Interviewer: The target is a bacterial glycine cleavage system H protein: MSQTRFTEDHEWIKTEGDGPATVGITPYAAEQLGDVVFVELPEVGKSFKKGDEIAVVESVKAASEIYAPVSGKVVEVNGALEDAPGKVNEDAHGAGWFFKLEVADASELDALMDEAAYQKHVD

The starting minibinder is: SMSPEEREEEREEKERRRLRRFAPKLVEYLKRVVEEDPESQEDFEELVELYEEAKEEDDFKEFQRKGREKVQKILRDVEERRRRREGQ

The two are predicted to dock like this:
Amino acid sequence: MSQTRFTEDHEWIKTEGDGPATVGITPYAAEQLGDVVFVELPEVGKSFKKGDEIAVVESVKAASEIYAPVSGKVVEVNGALEDAPGKVNEDAHGAGWFFKLEVADASELDALMDEAAYQKHVD
Amino acid sequence: SMSPEEREEEREEKERRRLRRFAPKLVEYLKRVVEEDPESQEDFEELVELYEEAKEEDDFKEFQRKGREKVQKILRDVEERRRRREGQ
């Protein structure tokens, strides 16, 4: 079963069954940042607690810290963002994904916003 | 466990490495913009000078600040010229 959850800081996390979760930033966040020119991604194999700084996005307008939406271990990063960071703006939920987490505590997902709550948050 | 001084030092080194990687990406981005807007060539050359100075000193903090300001100026100028051509 596929679910997407959202943080107040505009991260999304998508789960598909028991596999690793995929994390990125929303189209709203990407639009607010402007053109993304660089993304600093976490080291594969490193563990983070919910709320830890885990990535940085640099745009033409600003730098923005990205926080771990849940506790977990990084199992994959999107290497395509090295040469094509604009995919974050072009396809934020798809090709613009940042990293994948092996989730340590699935209950932390239940505390995040669903899509309806997130839409209300950004309206 | 790291001391406060060691944590600060690690944070500063991480930022230094990030900015070193960020700076050439910003130059490349602006180069593409200026290829389509030749009137911004002088501003772009000033950005390149900032970048070369930062490389020589291995310190990109001033480049991040001033470079981003230069990019924003160029983007405003490009948009203003486009609007005059299309929306007058």

Designer: All structures and changes in binding here are predictions, not measurements.

Interviewer: What does p.Arg18Gln + p.Arg21Gln + p.Arg68Gln do to the binder?

Designer: It is predicted to diminish binding sharply, leaving no reliable pose. In the starting template, Arg18 forms salt bridges with target Glu40 and Glu58, Arg21 with Glu82, and Arg68 with Glu58. Neutral glutamine probably serves this acidic surface poorly, though no single mutation can be blamed.

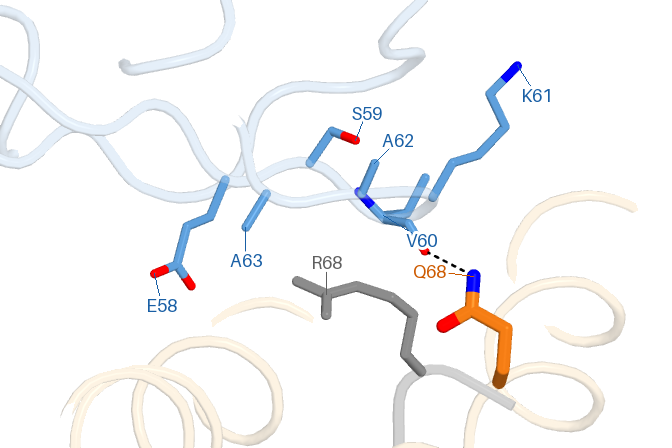
Position 68 with the old arginine in gray, the new glutamine in orange and target residues Glu58 to Ala63 in blue. Here and below, any dashes link polar atoms that lie close in one sampled model; some don't hold up in repeat predictions, and the text doesn't count them.

Interviewer: And p.Met2Leu + p.Arg18Phe + p.Glu56Arg?

Designer: That design is expected to be a much weaker binder, with uncertain placement. Only Arg18, on the first helix, has steady target contacts to lose. Phenylalanine might suit its hydrophobic neighbors, target Phe38 and Val56, but cannot pair with the glutamates.

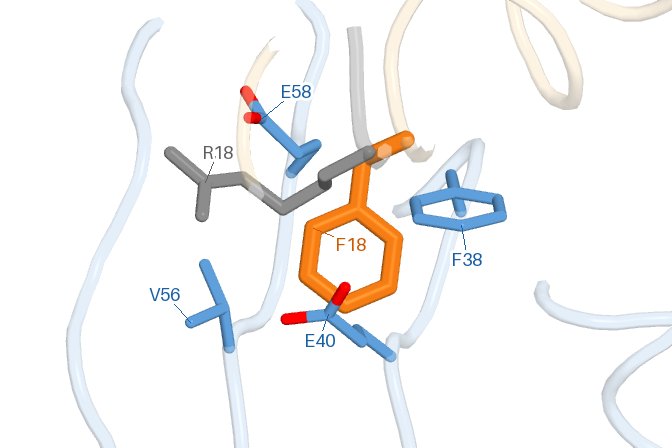
The p.Arg18Phe mutation, overlaid on the template's pose, by target Phe38, Glu40, Val56 and Glu58.

Interviewer: What about p.Arg21Phe + p.Phe22Asn + p.Val71Ile?

Designer: Predicted binding diminishes greatly, and no dependable complex emerges. In the template, Arg21 rests against target Phe38, Phe22 against Val37, Phe38 and Glu58, and Val71 against Val60. Trading the Phe22 ring for a small polar group is one plausible cause.

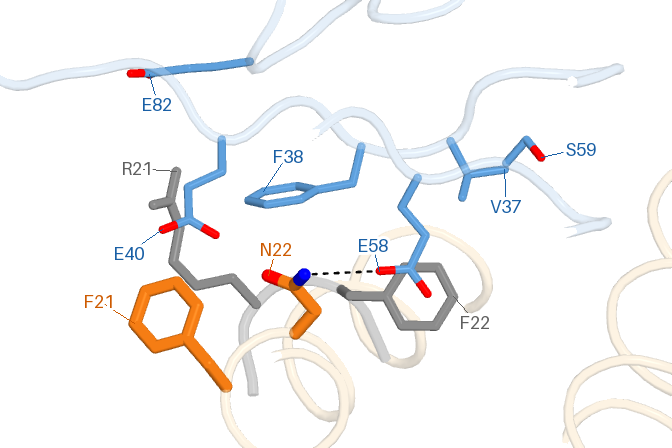
The p.Phe22Asn and p.Arg21Phe mutations near target Val37, Phe38, Glu58 and Glu82.

Interviewer: How does p.Arg18Met + p.Phe44Leu + p.Lys61Ala fare?

Designer: A far weaker binder is expected, its position unresolved. Methionine keeps much of Arg18's reach without the charge. Binder Phe44 and Lys61 make no lasting target contact, although changing them could affect the fold.

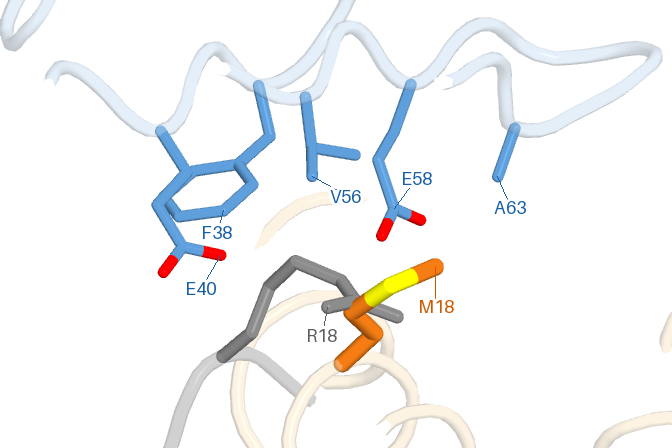
The p.Arg18Met mutation beside target Phe38, Glu40, Val56 and Glu58.

Interviewer: Next is p.Lys14Met + p.Tyr29His + p.Val71Asn.

Designer: This is predicted to diminish binding severely, with no trustworthy pose. Binder Lys14 only grazes target Glu40, but Tyr29 hydrogen-bonds to Asp35 and lies against Val37 and Val60. A shorter ring there and a polar residue at 71 may both cover Val60 poorly.

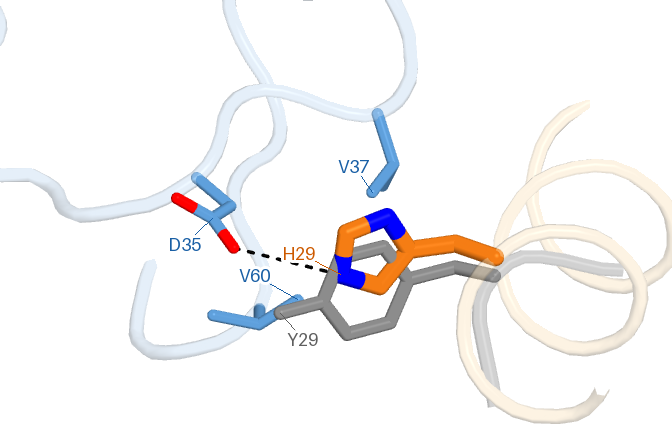
The p.Tyr29His mutation with target Asp35, Val37 and Val60.

Interviewer: What happens with p.Arg21Lys alone?

Designer: It is predicted to boost binding, and this design becomes the template. Lysine keeps the positive charge and the contact with target Phe38, but loses the salt bridge to Glu82. That bridge seems dispensable, though the contacts don't explain the gain.

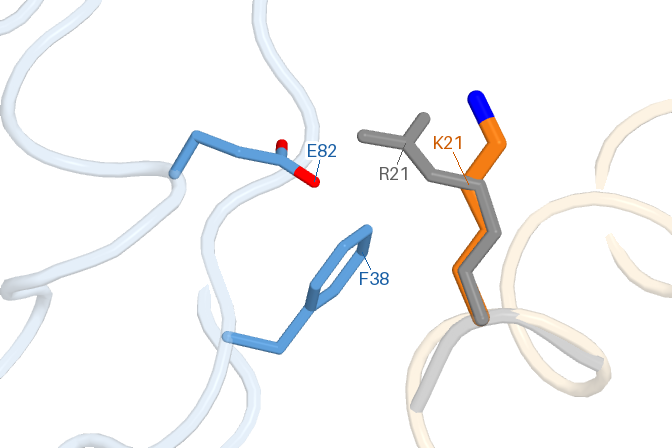
The p.Arg21Lys mutation with target Phe38 and Glu82.

Interviewer: Then p.Arg18Gln + p.Phe22His + p.Val71Ala?

Designer: Against the new template, it is expected to be a far weaker binder, and its docking is uncertain. Arg18's charge goes, while the side chains facing target Phe38 and Val60 become more polar or smaller. Any of these could contribute.

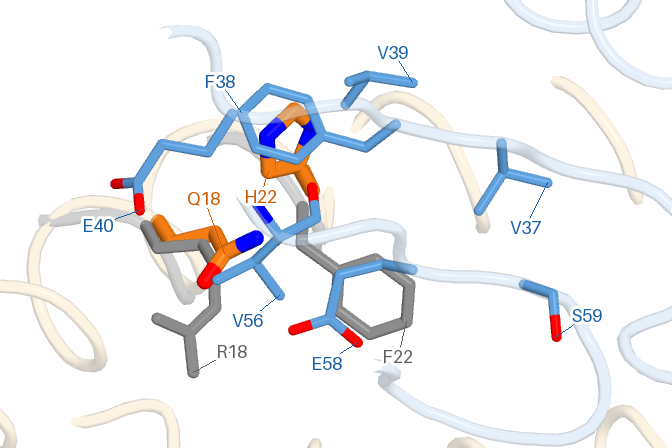
The p.Phe22His and p.Arg18Gln mutations, overlaid on the template's pose, near target Val37, Phe38, Glu40 and Glu58.

Interviewer: And p.Lys21Arg + p.Gln64Phe + p.Arg68His?

Designer: Together they are predicted to diminish binding heavily. On the binder's third helix, Gln64 had hydrogen-bonded to target Glu58, while Arg68 paired with that glutamate and bonded to the backbone of Ser59 and Ala62. Neither replacement holds a steady contact, and Val71 leaves target Val60. New salt bridges, from Arg21 to target Glu40 and Lys25 to Glu82, apparently cannot compensate.

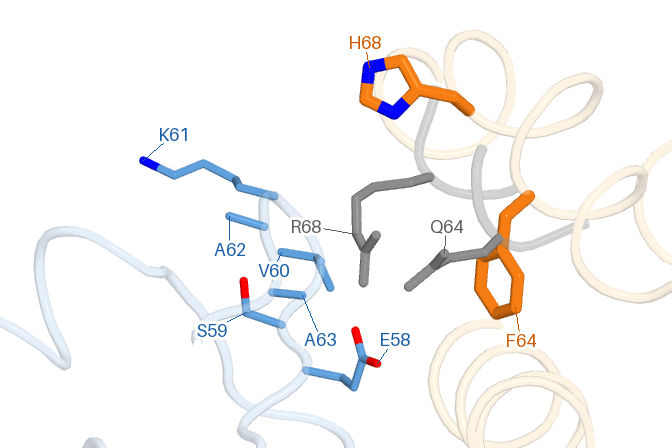
The p.Arg68His and p.Gln64Phe mutations facing target Glu58 to Ala63.

Interviewer: What does p.Arg18Met do by itself?

Designer: It makes for a much weaker predicted binder, with no settled pose. This isolates position 18: a long hydrophobic chain is not enough, which suggests that the salt bridges to target Glu40 and Glu58 anchor the helix.

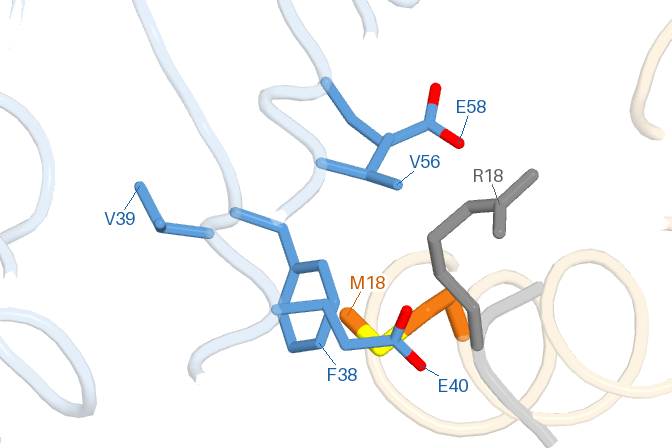
The p.Arg18Met mutation, overlaid on the template's pose, by target Phe38, Glu40, Val56 and Glu58.

Interviewer: How about p.Lys21Asp?

Designer: Binding is predicted to diminish steeply. Aspartate touches target Phe38 as lysine does, so contacts alone don't account for it. A negative charge near target Glu40 and Glu82 is probably repelled.

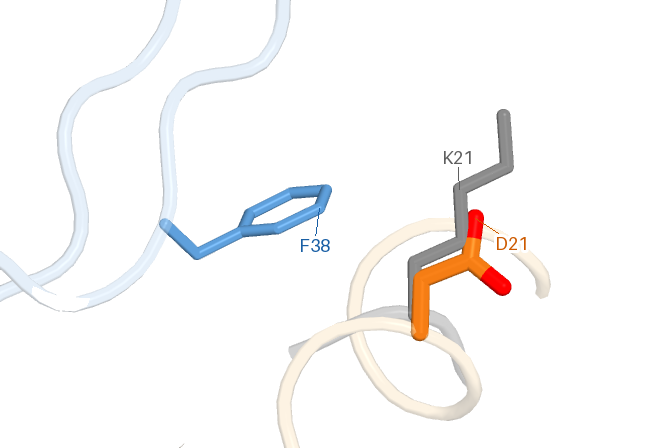
The p.Lys21Asp mutation next to target Phe38.

Interviewer: What follows from p.Tyr29Leu + p.Arg68Gln + p.Val71Ala?

Designer: A weaker binder is expected. Leu29 lacks tyrosine's hydrogen bond to target Asp35 and only brushes Val37 and Val60, while Ala71 hardly reaches Val60. Gln68 keeps the backbone bond to target Ser59 but loses the Ala62 bond and the Glu58 salt bridge. The grip on this loop seems to loosen from several sides.

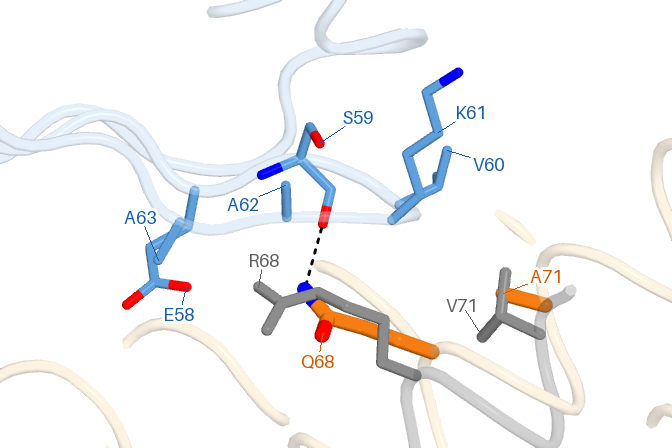
The p.Arg68Gln and p.Val71Ala mutations along target Glu58 to Ala63.

Interviewer: And p.Leu19Tyr + p.Phe22Leu + p.Tyr29Asn?

Designer: That set is predicted to diminish binding drastically, and no arrangement is convincing. Binder Leu19 only skims target Glu58. The likelier trouble is losing the rings of Phe22 and Tyr29, which together cover target Val37, Phe38 and Val60.

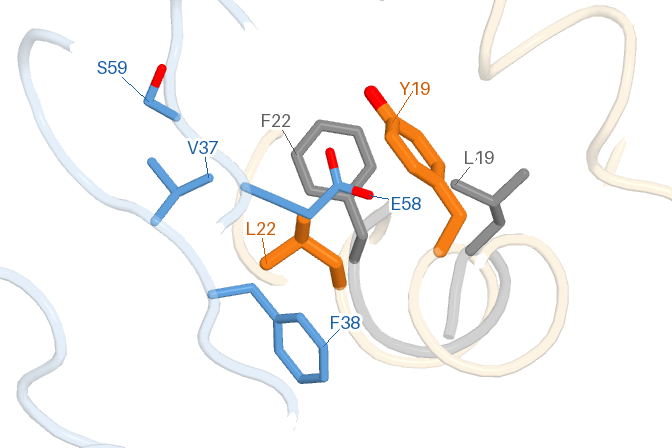
The p.Phe22Leu and p.Leu19Tyr mutations, overlaid on the template's pose, near target Val37, Phe38 and Glu58.

Interviewer: What is the effect of p.Arg68Glu?

Designer: The design is expected to be a weaker binder. Glutamate keeps none of arginine's contacts with target Glu58 through Ala62, plausibly because it repels Glu58 and cannot donate hydrogen bonds to the backbone. Binder Gln64 also loses its bond to Glu58, and Arg18 fits less closely against Phe38 and Glu40. Still, the predicted cost is smaller than for methionine at 18.

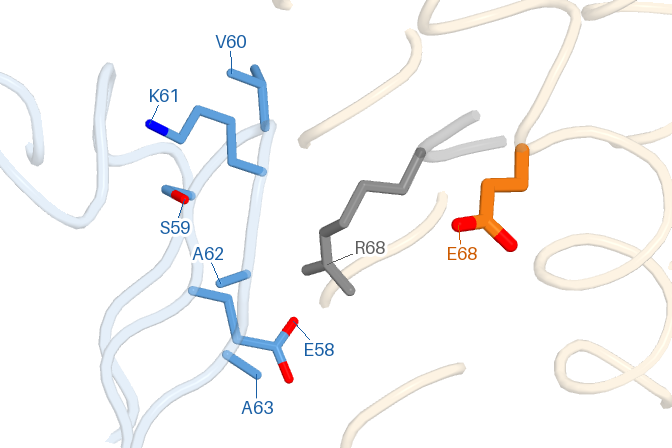
The p.Arg68Glu mutation opposite target Glu58 to Ala63.

Interviewer: Now p.Glu12Arg + p.Arg18Met + p.Arg32Lys?

Designer: A large drop in binding is predicted. Binder positions 12 and 32 stay clear of the target. Met18 nestles against target Phe38, Glu40 and Glu58 without salt bridges, so filling the space appears no substitute for pairing the charges.

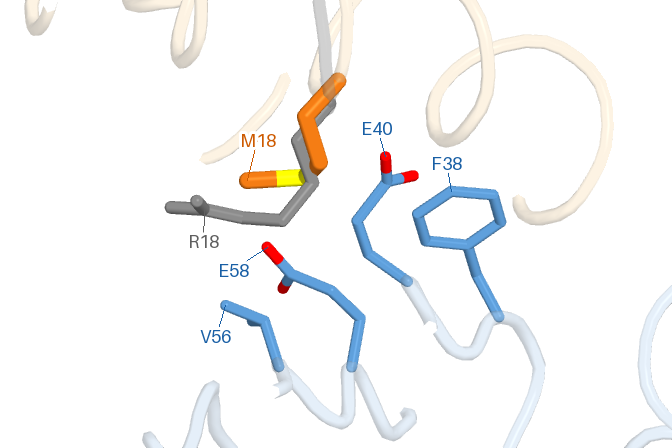
The p.Arg18Met mutation among target Phe38, Glu40, Val56 and Glu58.

Interviewer: What about p.Glu5Arg + p.Arg11Lys + p.Lys21Arg?

Designer: Predicted binding is essentially unchanged, so the template stays. Binder positions 5 and 11 make no steady contact, and Arg21 meets target Phe38 as lysine does. Lysine's earlier advantage may therefore be modest, or offset here by the other mutations.

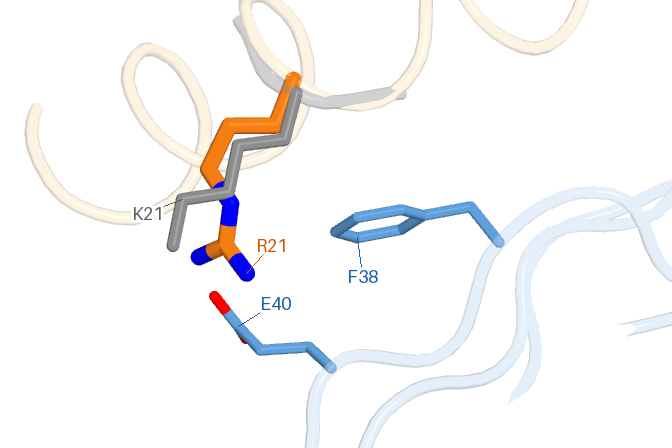
The p.Lys21Arg mutation near target Phe38 and Glu40.

Interviewer: And p.Lys14Glu + p.Phe22Tyr + p.Gln72Tyr?

Designer: This is expected to be a much weaker binder, with no clear pose. Glu14 puts negative charge near target Glu40, Tyr22 adds a hydroxyl to the ring lying against Val37 and Phe38, and Tyr72 replaces a glutamine bonded to the Val60 backbone. Their effects can't be separated.

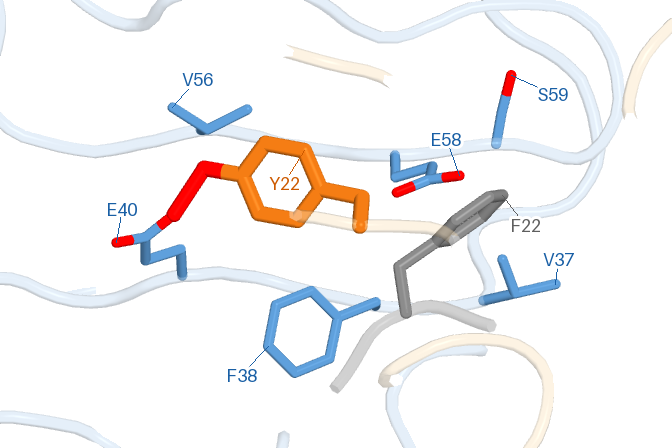
The p.Phe22Tyr mutation by target Val37, Phe38 and Glu58.

Interviewer: How does p.Lys21Met + p.Phe22Leu + p.Gln72Arg turn out?

Designer: It is predicted to diminish binding greatly. Met21 still touches target Phe38, but without a charge. Leu22 retains only target Glu58, giving up Val37 and Phe38, and Arg72 bonds to the backbone of Lys61 instead of Val60. Binder Lys14 gains a salt bridge to target Glu40, but Lys25 and Gln64 lose hydrogen bonds. Leucine may be too small for this site.

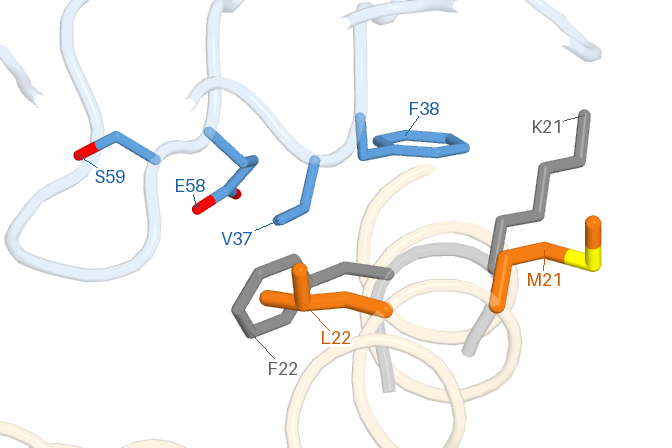
The p.Phe22Leu and p.Lys21Met mutations near target Val37, Phe38 and Glu58.

Interviewer: What of p.Arg18Met + p.Ala23Gly + p.Phe60Leu?

Designer: A far weaker binder is expected, with doubtful placement. Binder Ala23 and Phe60 have no stable target contacts. Glycine could loosen the helix, but p.Arg18Met alone already brings a large predicted loss.

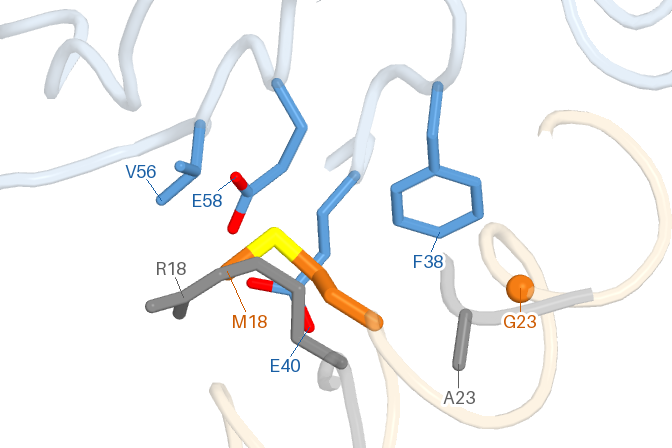
The p.Arg18Met and p.Ala23Gly mutations, overlaid on the template's pose, with target Phe38, Glu40, Val56 and Glu58.

Interviewer: And p.Leu30Ala + p.Glu56Arg + p.Gln64Arg?

Designer: These are predicted to boost binding, and the design becomes the template. Binder positions 30 and 56 stay off the interface, and Arg64 only grazes target Glu58, where glutamine made a hydrogen bond. Binder Leu26 now settles against target Val60, while Gln72 loses its backbone bond there. Added positive charge or a small shift in packing could help, but no mutation can be singled out.

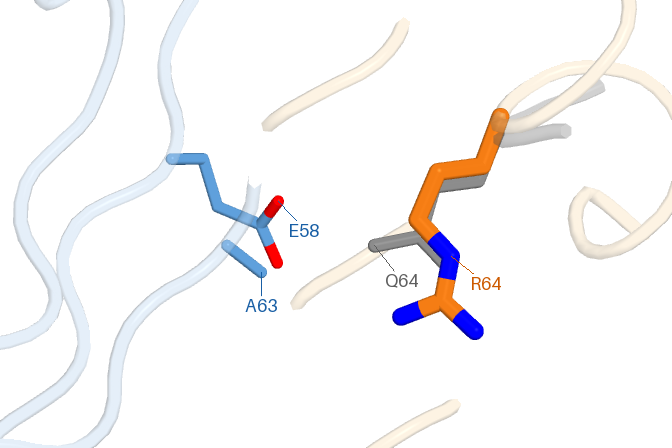
The p.Gln64Arg mutation with target Glu58 and Ala63.

Interviewer: Which design is best overall?

Designer: That last one, carrying p.Arg21Lys + p.Leu30Ala + p.Glu56Arg + p.Gln64Arg. It is expected to be a much stronger binder than the starting design, and its interface is modelled with confidence.

Its sequence is: SMSPEEREEEREEKERRRLRKFAPKLVEYAKRVVEEDPESQEDFEELVELYEEAKREDDFKEFRRKGREKVQKILRDVEERRRRREGQ

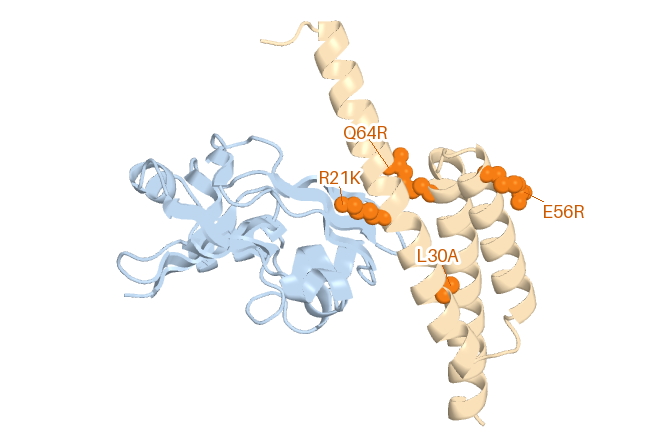
The final complex, with the target in pale blue, the binder in pale orange and side chains that differ from the start as orange spheres.

Interviewer: What does this target want from a binder?

Designer: The predictions favor positive side chains facing its acidic groups, with hydrophobic ones alongside. The clearest cases are Arg18, bridging target Glu40 and Glu58, and Arg68, pairing with Glu58 and bonding to the adjoining loop's backbone. Position 21, against target Phe38, favors lysine, with arginine tolerated.

The best design also keeps Phe22 over target Val37 and Phe38, Tyr29 bonded to Asp35, and Lys25 bonded to the Glu82 backbone. Its Leu26, Tyr29, Val71 and Leu75 surround target Val60. Support for these is less direct, since they change only in combinations or not at all.

The predictions argue against removing the charge at 18, placing acids at 21 or 68 and, more tentatively, shrinking the side chains at 22, 29 and 71 or making them more polar.